Changing a nanobody against a Sesamum S-protein homolog

The target is an S-protein homolog from Sesamum, possibly a single domain of it: MRKYEVHVVNNLPERSPSLFVHCASKDQELINSTLSVHADYNWHFTMKFGATTIFFCRFWWGSKDKSFEVFNSKISYLCDWDGEIKDGICAWSVQEDGFYFANQIQPRGLRKMYGWT

The starting nanobody, numbered sequentially along its chain: QVQLVESGGGLVQAGGSLRLSCAASGSISNILASGWYRQAPGKQRELVAAIARDGSLFYADSVKGRFTISRDNAKNTVYLQMNSLKPGDTAVYYCNLQSIYGNKLREYWGQGTQVTVSS

The predicted pose of the binder on its target:
């Protein structure tokens, strides 16, 4: 079994509209509220062998929105960190121009994965 | 196949009220969220209000205290009560529904209903 942490971090400008975040799985509600600038909403879970775990998030920021799978089997391979952290870190940074991913809480090599709709 | 049908739009004087309805046809399981968006000419579509699976409510700042979202799960219908309407509320209002089917997120949009608020 592998343990994971998914992080959703609001890195939008201070003077921006509120960021609304709804994250959920098939059976679980996670966040359903505004997320303050610089806040890190995160959750932990264990994935058993052969299991398929998917978490969905939808983000609203002013006139912009975006929804996508913040965790799935493909993303899980990006979260795996060999040698330093036993838990897989799946960190999403919400920024003015889109959504960035890293496998560390203090990320290096941030990769833009999506733009706003 | 799921279809969303909006109703209740129209022309109303400033200060007036309208109630929008969005009925989902077909069989839908595991609705994650339902909501209303609007789009005025020359502007991007924006969130107005949403209601999540657990009953949590979201409102755009511009409509808080004036609009109320609700749902009737037995009828698969979502409502938007719009009070104290302003000319700035003039837009096409769209119903949106998200569900989980076969471990995938499905999103449905209605065709929209026009709301016009005159001075």
């Amino acid at each position: 079994m592998r343990k994971y942490e998914v992080h959703v971090v609001n890195n939008l400008p201070e003077r921006s509209p509120s960021l609304f975040v709804h994250c959920a799985s098939k059976d679980q509600e996670l966040i359903n509220s505004t997320l303050s600038v610089h806040a890190d909403y995160n959750w932990h879970f264990t994935m058993k062998f052969g299991a398929t775990t998917i978490f969905f998030c939808r983000f609203w920021w002013g006139s912009k929105d975006k929804s996508f799978e913040v965790f799935n089997s493909k993303i899980s391979y990006l979260c795996d960190w060999d040698g330093e952290i036993k838990d897989g870190i799946c960190a999403w940074s919400v920024q003015e121009d889109g959504f960035y991913f890293a496998n560390q809480i203090q990320p290096r090599g941030l990769r833009k994965m999506y733009g706003w709709t | 196949q799921v279809q969303l049908v909006e109703s209740g739009g129209g022309l109303v004087q400033a200060g007036g009220s309208l109630r929008l309805s969005c009925a989902a046809s077909g069989s839908i399981s595991n609705i994650l969220a339902s909501g209303w968006y609007r789009q005025a000419p020359g502007k991007q579509r924006e969130l107005v209000a949403a209601i999540a699976r657990d009953g949590s409510l979201f409102y755009a700042d511009s409509v808080k205290g004036r609009f109320t979202i609700s749902r009737d799960n037995a009828k698969n219908t979502v409502y938007l009560q719009m009070n104290s309407l302003k000319p700035g509320d003039t837009a096409v209002y769209y119903c949106n529904l998200q569900s989980i089917y076969g471990n995938k997120l499905r999103e449905y949009w209605g065709q929209g209903t026009q709301v016009t608020v005159s001075s």

Every structure here, and every gain, loss or lack of effect, is estimated by computation rather than measured.

1. The binder's Arg53, in CDR2, hydrogen-bonds to the target backbone at Ser25, Lys26 and Gln28, and packs against Glu29 in a salt bridge. What does R53N do? Prediction: The modelled interaction gets much weaker, and no reliable binding pose emerges. Asparagine is shorter and uncharged, so it probably cannot span this target loop as arginine does. The starting design remains the running best.

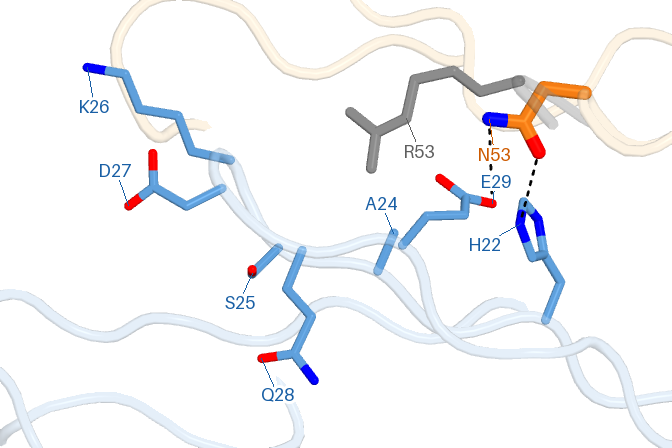
R53N beside target residues Ser25, Lys26, Gln28 and Glu29, with the old side chain gray, the new one orange and the target's residues blue. Throughout, dashed lines are the polar contacts of just the one model drawn; the discussion ignores those that don't recur across predictions.

2. In CDR3, Ile100 rests against the target's Lys26 and Phe56. How does I100R fare? Prediction: Predicted affinity decreases sharply, and the model cannot place the binder with confidence. A plausible reason is that a long, positive side chain replaces a compact hydrophobic one right beside a target lysine. Ile100 stays.

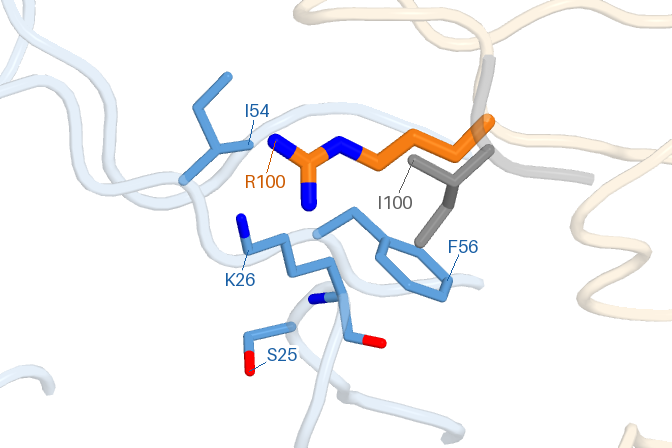
I100R with the target's Lys26, Ile54 and Phe56.

3. The binder's Phe58, in CDR2, packs against target residues Phe20, Asn32 and Ser33. What follows from F58L? Prediction: The modelled interaction gets stronger. Leu58 keeps the contact with Phe20 and trades the other two for the target's Trp60. The binder's Ser56 now hydrogen-bonds to Asn32 instead of packing on it, while its Tyr37 stops packing on Trp60. Leucine may simply fit better against the two target aromatics. F58L joins the running best.

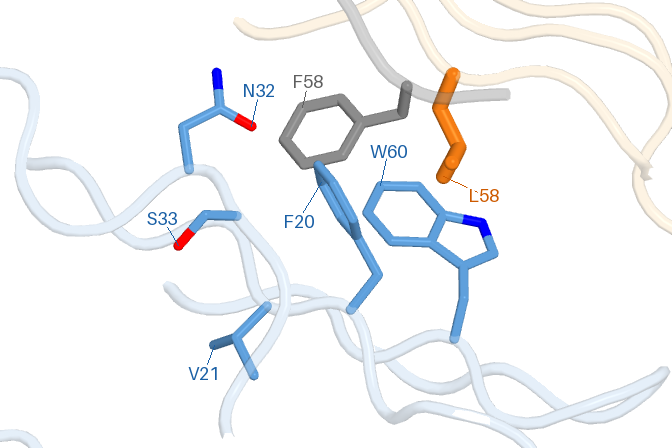
F58L among target residues Phe20, Asn32, Ser33 and Trp60.

4. In the running best, Leu32 of CDR1 lies against the target's His22. What is the effect of L32D? Prediction: The change is computed to be strongly unfavorable, leaving no dependable pose. Aspartate offers little nonpolar surface, and shielding its charge from water at a packing site is likely to be costly. Leu32 is kept.

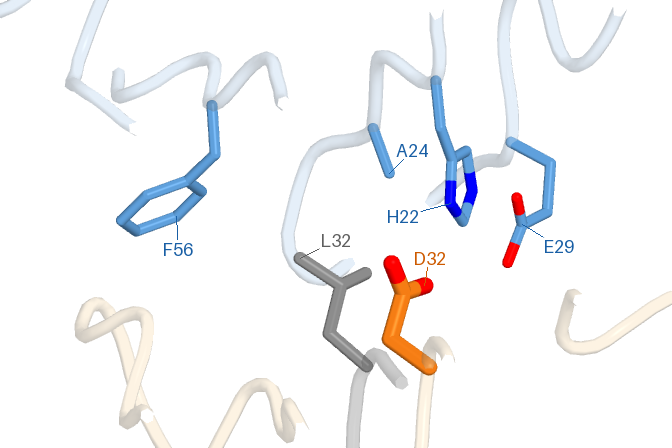
L32D near the target's His22, Ala24, Glu29 and Phe56.

5. Gln98, in CDR3, hydrogen-bonds to the target's Arg58 and Ser67 and also packs along that arginine. Where does Q98L lead? Prediction: Predicted affinity decreases. Leu98 packs against both residues, but its side chain can hydrogen-bond to neither. The binder's Leu105 gains packing with the target's Phe68 and a backbone hydrogen bond to Glu69, which apparently fail to make up for the lost polar contacts. Gln98 stays.

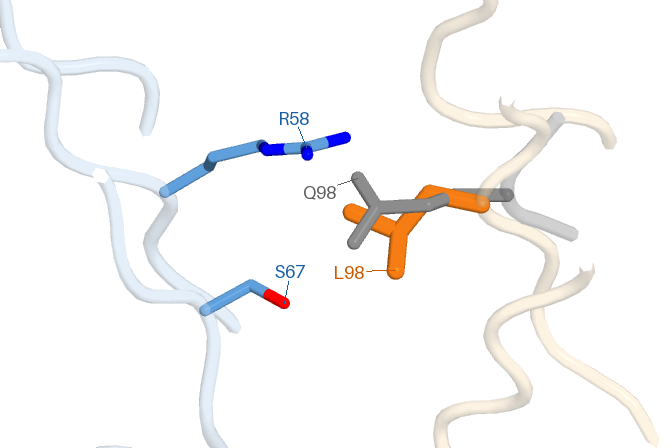
Q98L with target residues Arg58 and Ser67.

6. The binder's Ile100 now packs on the target's Phe56 alone. What happens with I100T? Prediction: The modelled interaction gets weaker. Thr100 still touches Phe56, and the binder's Leu105 picks up the target's Phe68, but Arg53 loses its hydrogen bond to the target backbone at Gln28. Threonine is branched like isoleucine, yet smaller and more polar. Together with the arginine result, this suggests a preference for hydrophobic bulk, and Ile100 is retained.

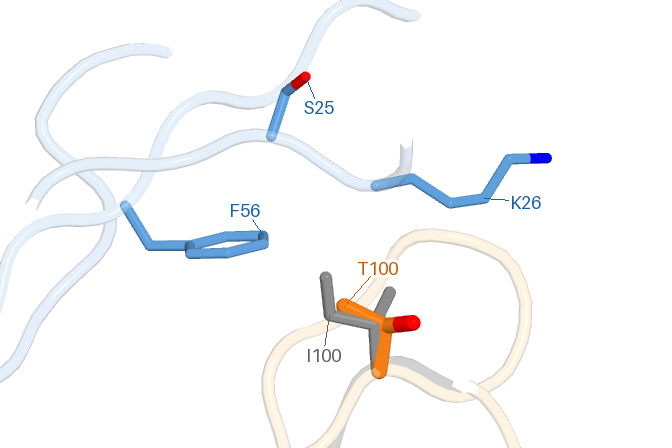
I100T beside the target's Ser25, Lys26 and Phe56.

7. Return to the binder's Leu32, packed against the target's His22. How does L32Q turn out? Prediction: Predicted affinity decreases greatly, with no trustworthy placement of the binder. Glutamine is neutral, so charge alone is unlikely to explain the aspartate result. Both replacements put a polar group where the site seems to need a nonpolar one. The running best is unchanged.

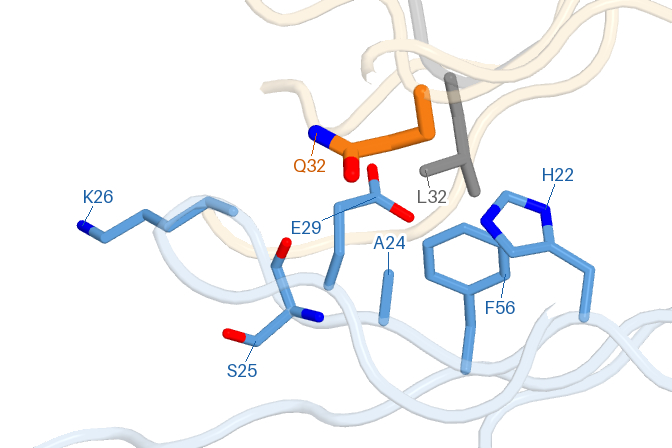
L32Q shown with target residues His22, Ala24, Glu29 and Phe56.

8. Asp54, in CDR2, hydrogen-bonds to the target's Asn32 and packs against Glu29, bringing two negative charges close together. What comes of D54V? Prediction: This change is computed to be unfavorable. Val54 still packs on Glu29 and removes the like-charge pairing, but the bond to Asn32 goes, as does the one from the binder's Gln98 to the target's Arg58. Those losses may outweigh any relief from repulsion. Asp54 stays.

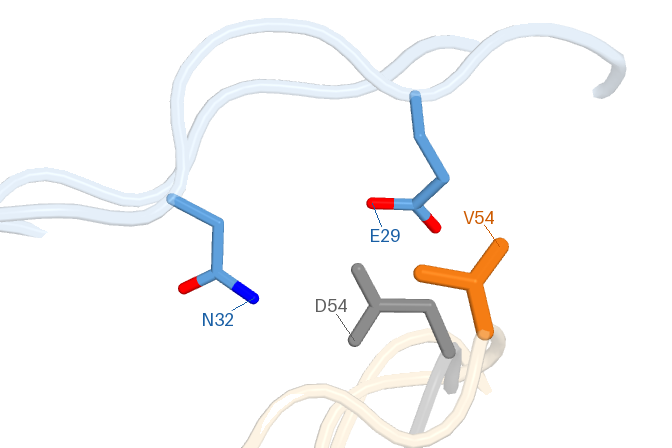
D54V next to the target's Glu29 and Asn32.

9. The binder's Asn96, in CDR3, hydrogen-bonds to the target's Arg58. What does N96K bring? Prediction: The modelled interaction gets weaker. Lys96 forms a salt bridge with the target's Asp65, the binder's Tyr37 moves its hydrogen bond from Arg58 to Asp65, and the binder's Leu32 and Ala33 pack against Arg58. The binder's Glu107, however, loses its salt bridge to that arginine. The added positive charge appears to disrupt the polar network around Arg58, and the change is dropped.

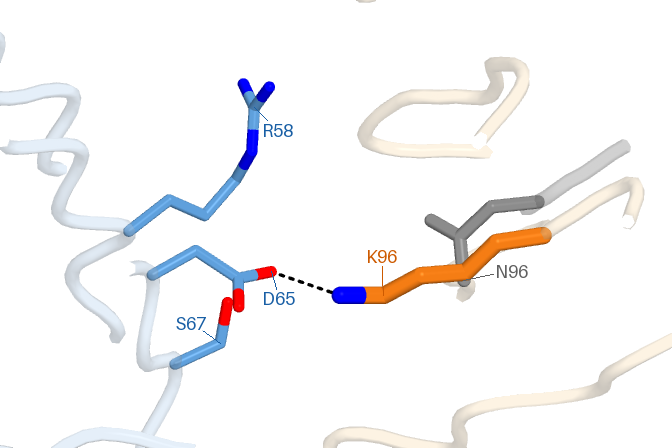
N96K with target residues Arg58, Asp65 and Ser67.

10. Start again from the binder's Asn96 and its hydrogen bond to the target's Arg58. What about N96E? Prediction: Predicted affinity stays about the same. Glu96 replaces the hydrogen bond with a salt bridge to the same arginine. The extra attraction may be offset by the cost of stripping water from a charged group. The running best keeps Asn96.

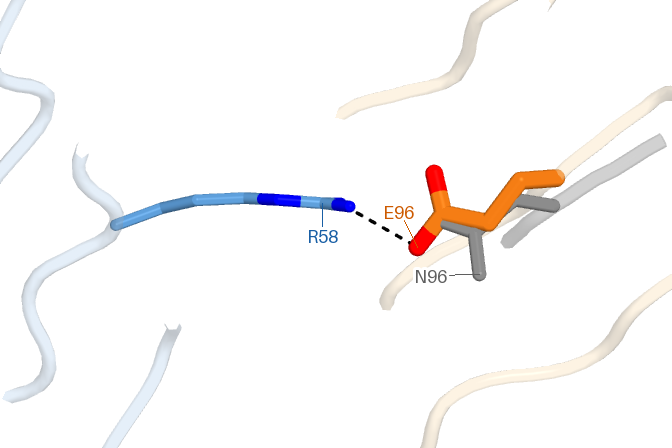
N96E beside the target's Arg58.

11. Ala52, in CDR2, only grazes the target's His22 and Asn32. How does the interface respond to A52F? Prediction: Predicted affinity increases. Phe52 packs against the target's Phe20, His22, Asn32 and Trp60, although the binder's Asp54 gives up its hydrogen bond to Asn32. The ring probably fills space that alanine leaves empty over this largely aromatic patch. A52F is carried forward alongside F58L.

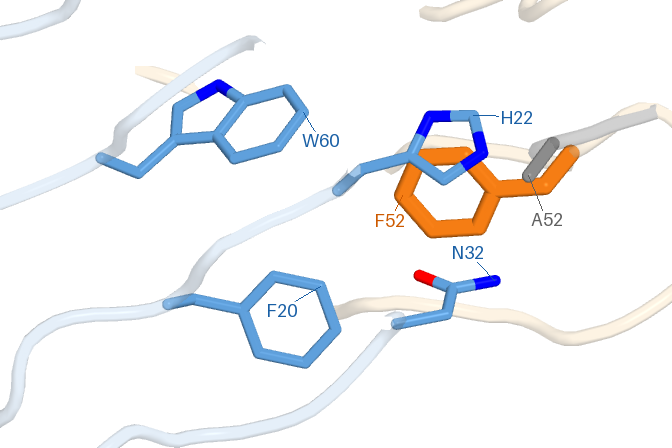
A52F among the target's Phe20, His22, Asn32 and Trp60.

12. The binder's Ala33, in CDR1, makes no lasting contact with the target. What does A33D do there? Prediction: The change is computed to be favorable. Asp33 forms a salt bridge with the target's Arg58, and the binder's Leu105 gains packing on Ser67. Meanwhile, the binder's Gln98 loses its hydrogen bond to Arg58, and its Glu107 sits near the target's like-charged Asp65. Unlike N96E, this change recruits a previously unused position, which may explain the gain. A33D enters the running best.

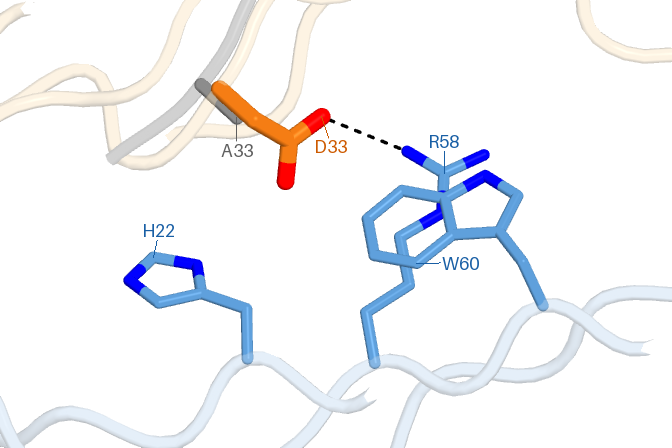
A33D with target residues His22, Arg58 and Trp60.

13. The binder's Leu58 packs against the target's Phe20 and Trp60. What is the result of L58D? Prediction: The modelled interaction gets far weaker, and no convincing pose is found. Phenylalanine and leucine both offer a hydrophobic surface here, whereas aspartate would press a charge against aromatic rings, a likely mismatch. Leu58 remains.

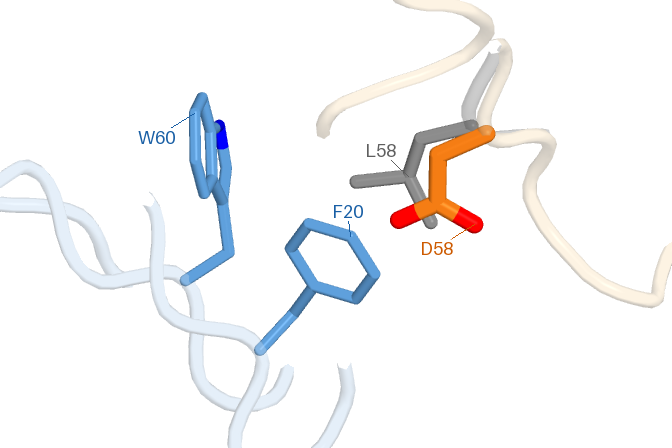
L58D near the target's Phe20 and Trp60, with the variant overlaid on the earlier design's pose.

14. The binder's Arg53 still bonds to the target backbone at Ser25, Lys26 and Gln28, and both packs and pairs with Glu29. How does R53Y compare? Prediction: Predicted affinity decreases steeply, and the binder's position becomes uncertain. Tyrosine is large, but its rigid ring and single hydroxyl presumably cannot replace arginine's charge and several hydrogen-bond donors. Arg53 is kept.

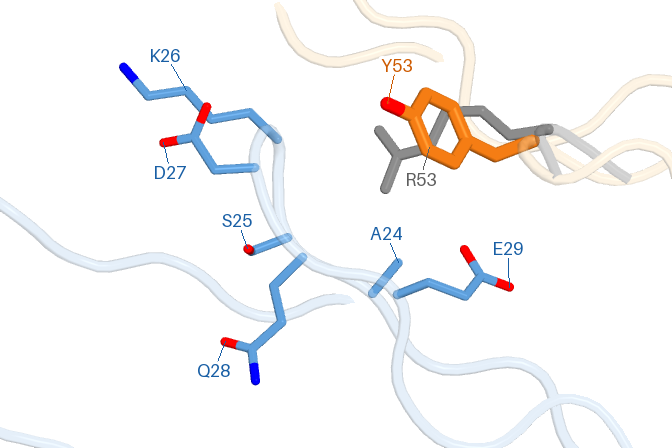
R53Y alongside target residues Ser25, Lys26, Gln28 and Glu29.

15. The running best has acquired F58L, A52F and A33D since trial 1, while Arg53 holds the same target loop and Glu29. What does R53N do in this setting? Prediction: It is again computed to be strongly unfavorable. This time a pose emerges, with Asn53 only brushing Glu29 and the backbone bonds gone. The binder's Asp33 packs on the target's Trp60, its Asn103 bonds to the target backbone at Thr52, and its Asp54 is no longer close to Glu29. These shifts seem unable to replace arginine's grip, so the change is set aside.

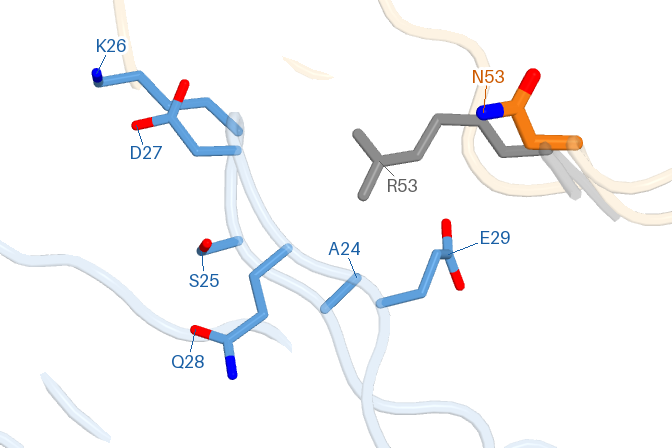
R53N with the target's Ser25, Lys26, Gln28 and Glu29.

16. Glutamine is one carbon longer than asparagine. Given Arg53's bonds to the target loop and its salt bridge with Glu29, how does R53Q fare? Prediction: The modelled interaction gets much weaker. Gln53 holds no stable contact, and the binder's Asn30 loses its bond to the target backbone at Lys26, although the binder's Arg45 gains a salt bridge with the target's Asp65. All three replacements suggest that this site needs arginine's reach, charge and donors together. Arg53 stays.

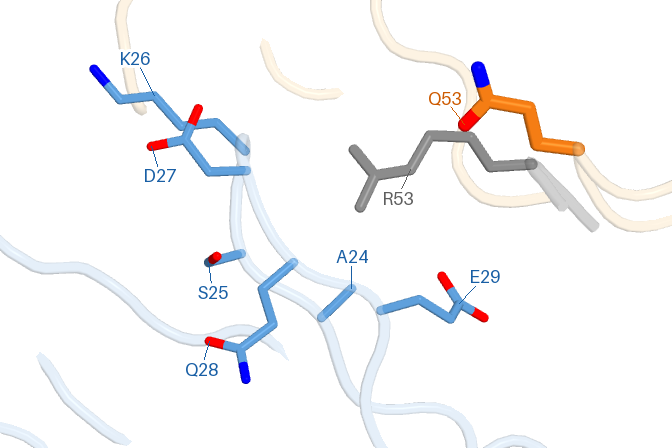
R53Q near target residues Ser25, Lys26, Gln28 and Glu29.

17. In the running best, the binder's Leu32 now packs on the target's Phe56. What follows from L32F? Prediction: Predicted affinity decreases by a wide margin. Phe32 touches more of the target, reaching His22 and Ala24 as well as Phe56. Yet the binder's Arg53 loses its bond to the Gln28 backbone, and its Leu105 leaves the target's Ser67. The larger ring may nudge the binder out of position, though these contacts do not fully explain so large a drop. Leu32 is retained.

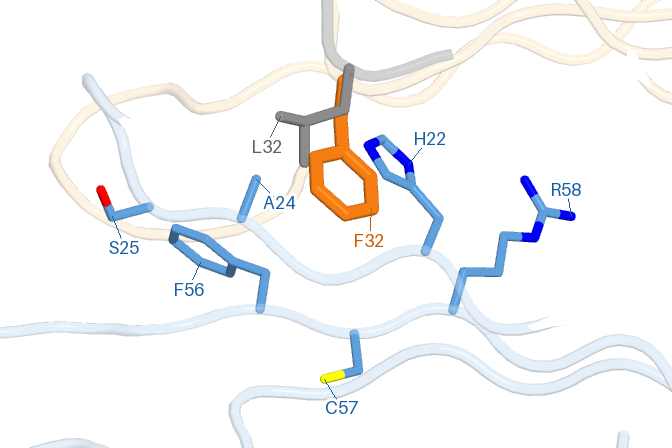
L32F with the target's His22, Ala24, Phe56 and Arg58.

The best design overall carries A33D, A52F and F58L. Its interface is modelled with confidence, and its predicted affinity is far higher than the starting nanobody's.

Its sequence is: QVQLVESGGGLVQAGGSLRLSCAASGSISNILDSGWYRQAPGKQRELVAAIFRDGSLLYADSVKGRFTISRDNAKNTVYLQMNSLKPGDTAVYYCNLQSIYGNKLREYWGQGTQVTVSS

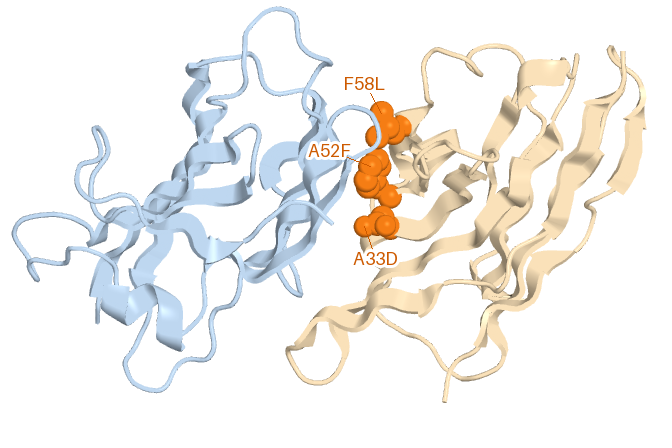
The whole final complex, with the target pale blue, the binder pale orange and the side chains that differ from the start as orange spheres.

What, then, does this target want from a binder? At the target loop from Ser25 to Glu29, the predictions favor arginine at binder position 53, bonding to the backbone and pairing with Glu29, with aspartate rather than valine beside it at 54. Over the target's Phe20, His22 and Trp60, they favor hydrophobic cover from the binder's Phe52 and Leu58. Against the target's Phe56, they favor medium-sized aliphatic side chains, the binder's Leu32 and Ile100. Around the target's Arg58, they favor polar and acidic partners: aspartate at binder position 33, glutamine at 98, and asparagine or glutamate at 96. The binder's Tyr37 and Glu107 also engage that arginine, though neither is varied here.

The predictions argue against replacing the binder's Arg53, and against polar or charged side chains at its packing positions 32, 58 and 100. They also disfavor phenylalanine at 32, lysine at 96 and leucine at 98. In these models, added bulk or charge pays off at positions that are making little contact, and fails to help where it displaces a residue that is already engaged.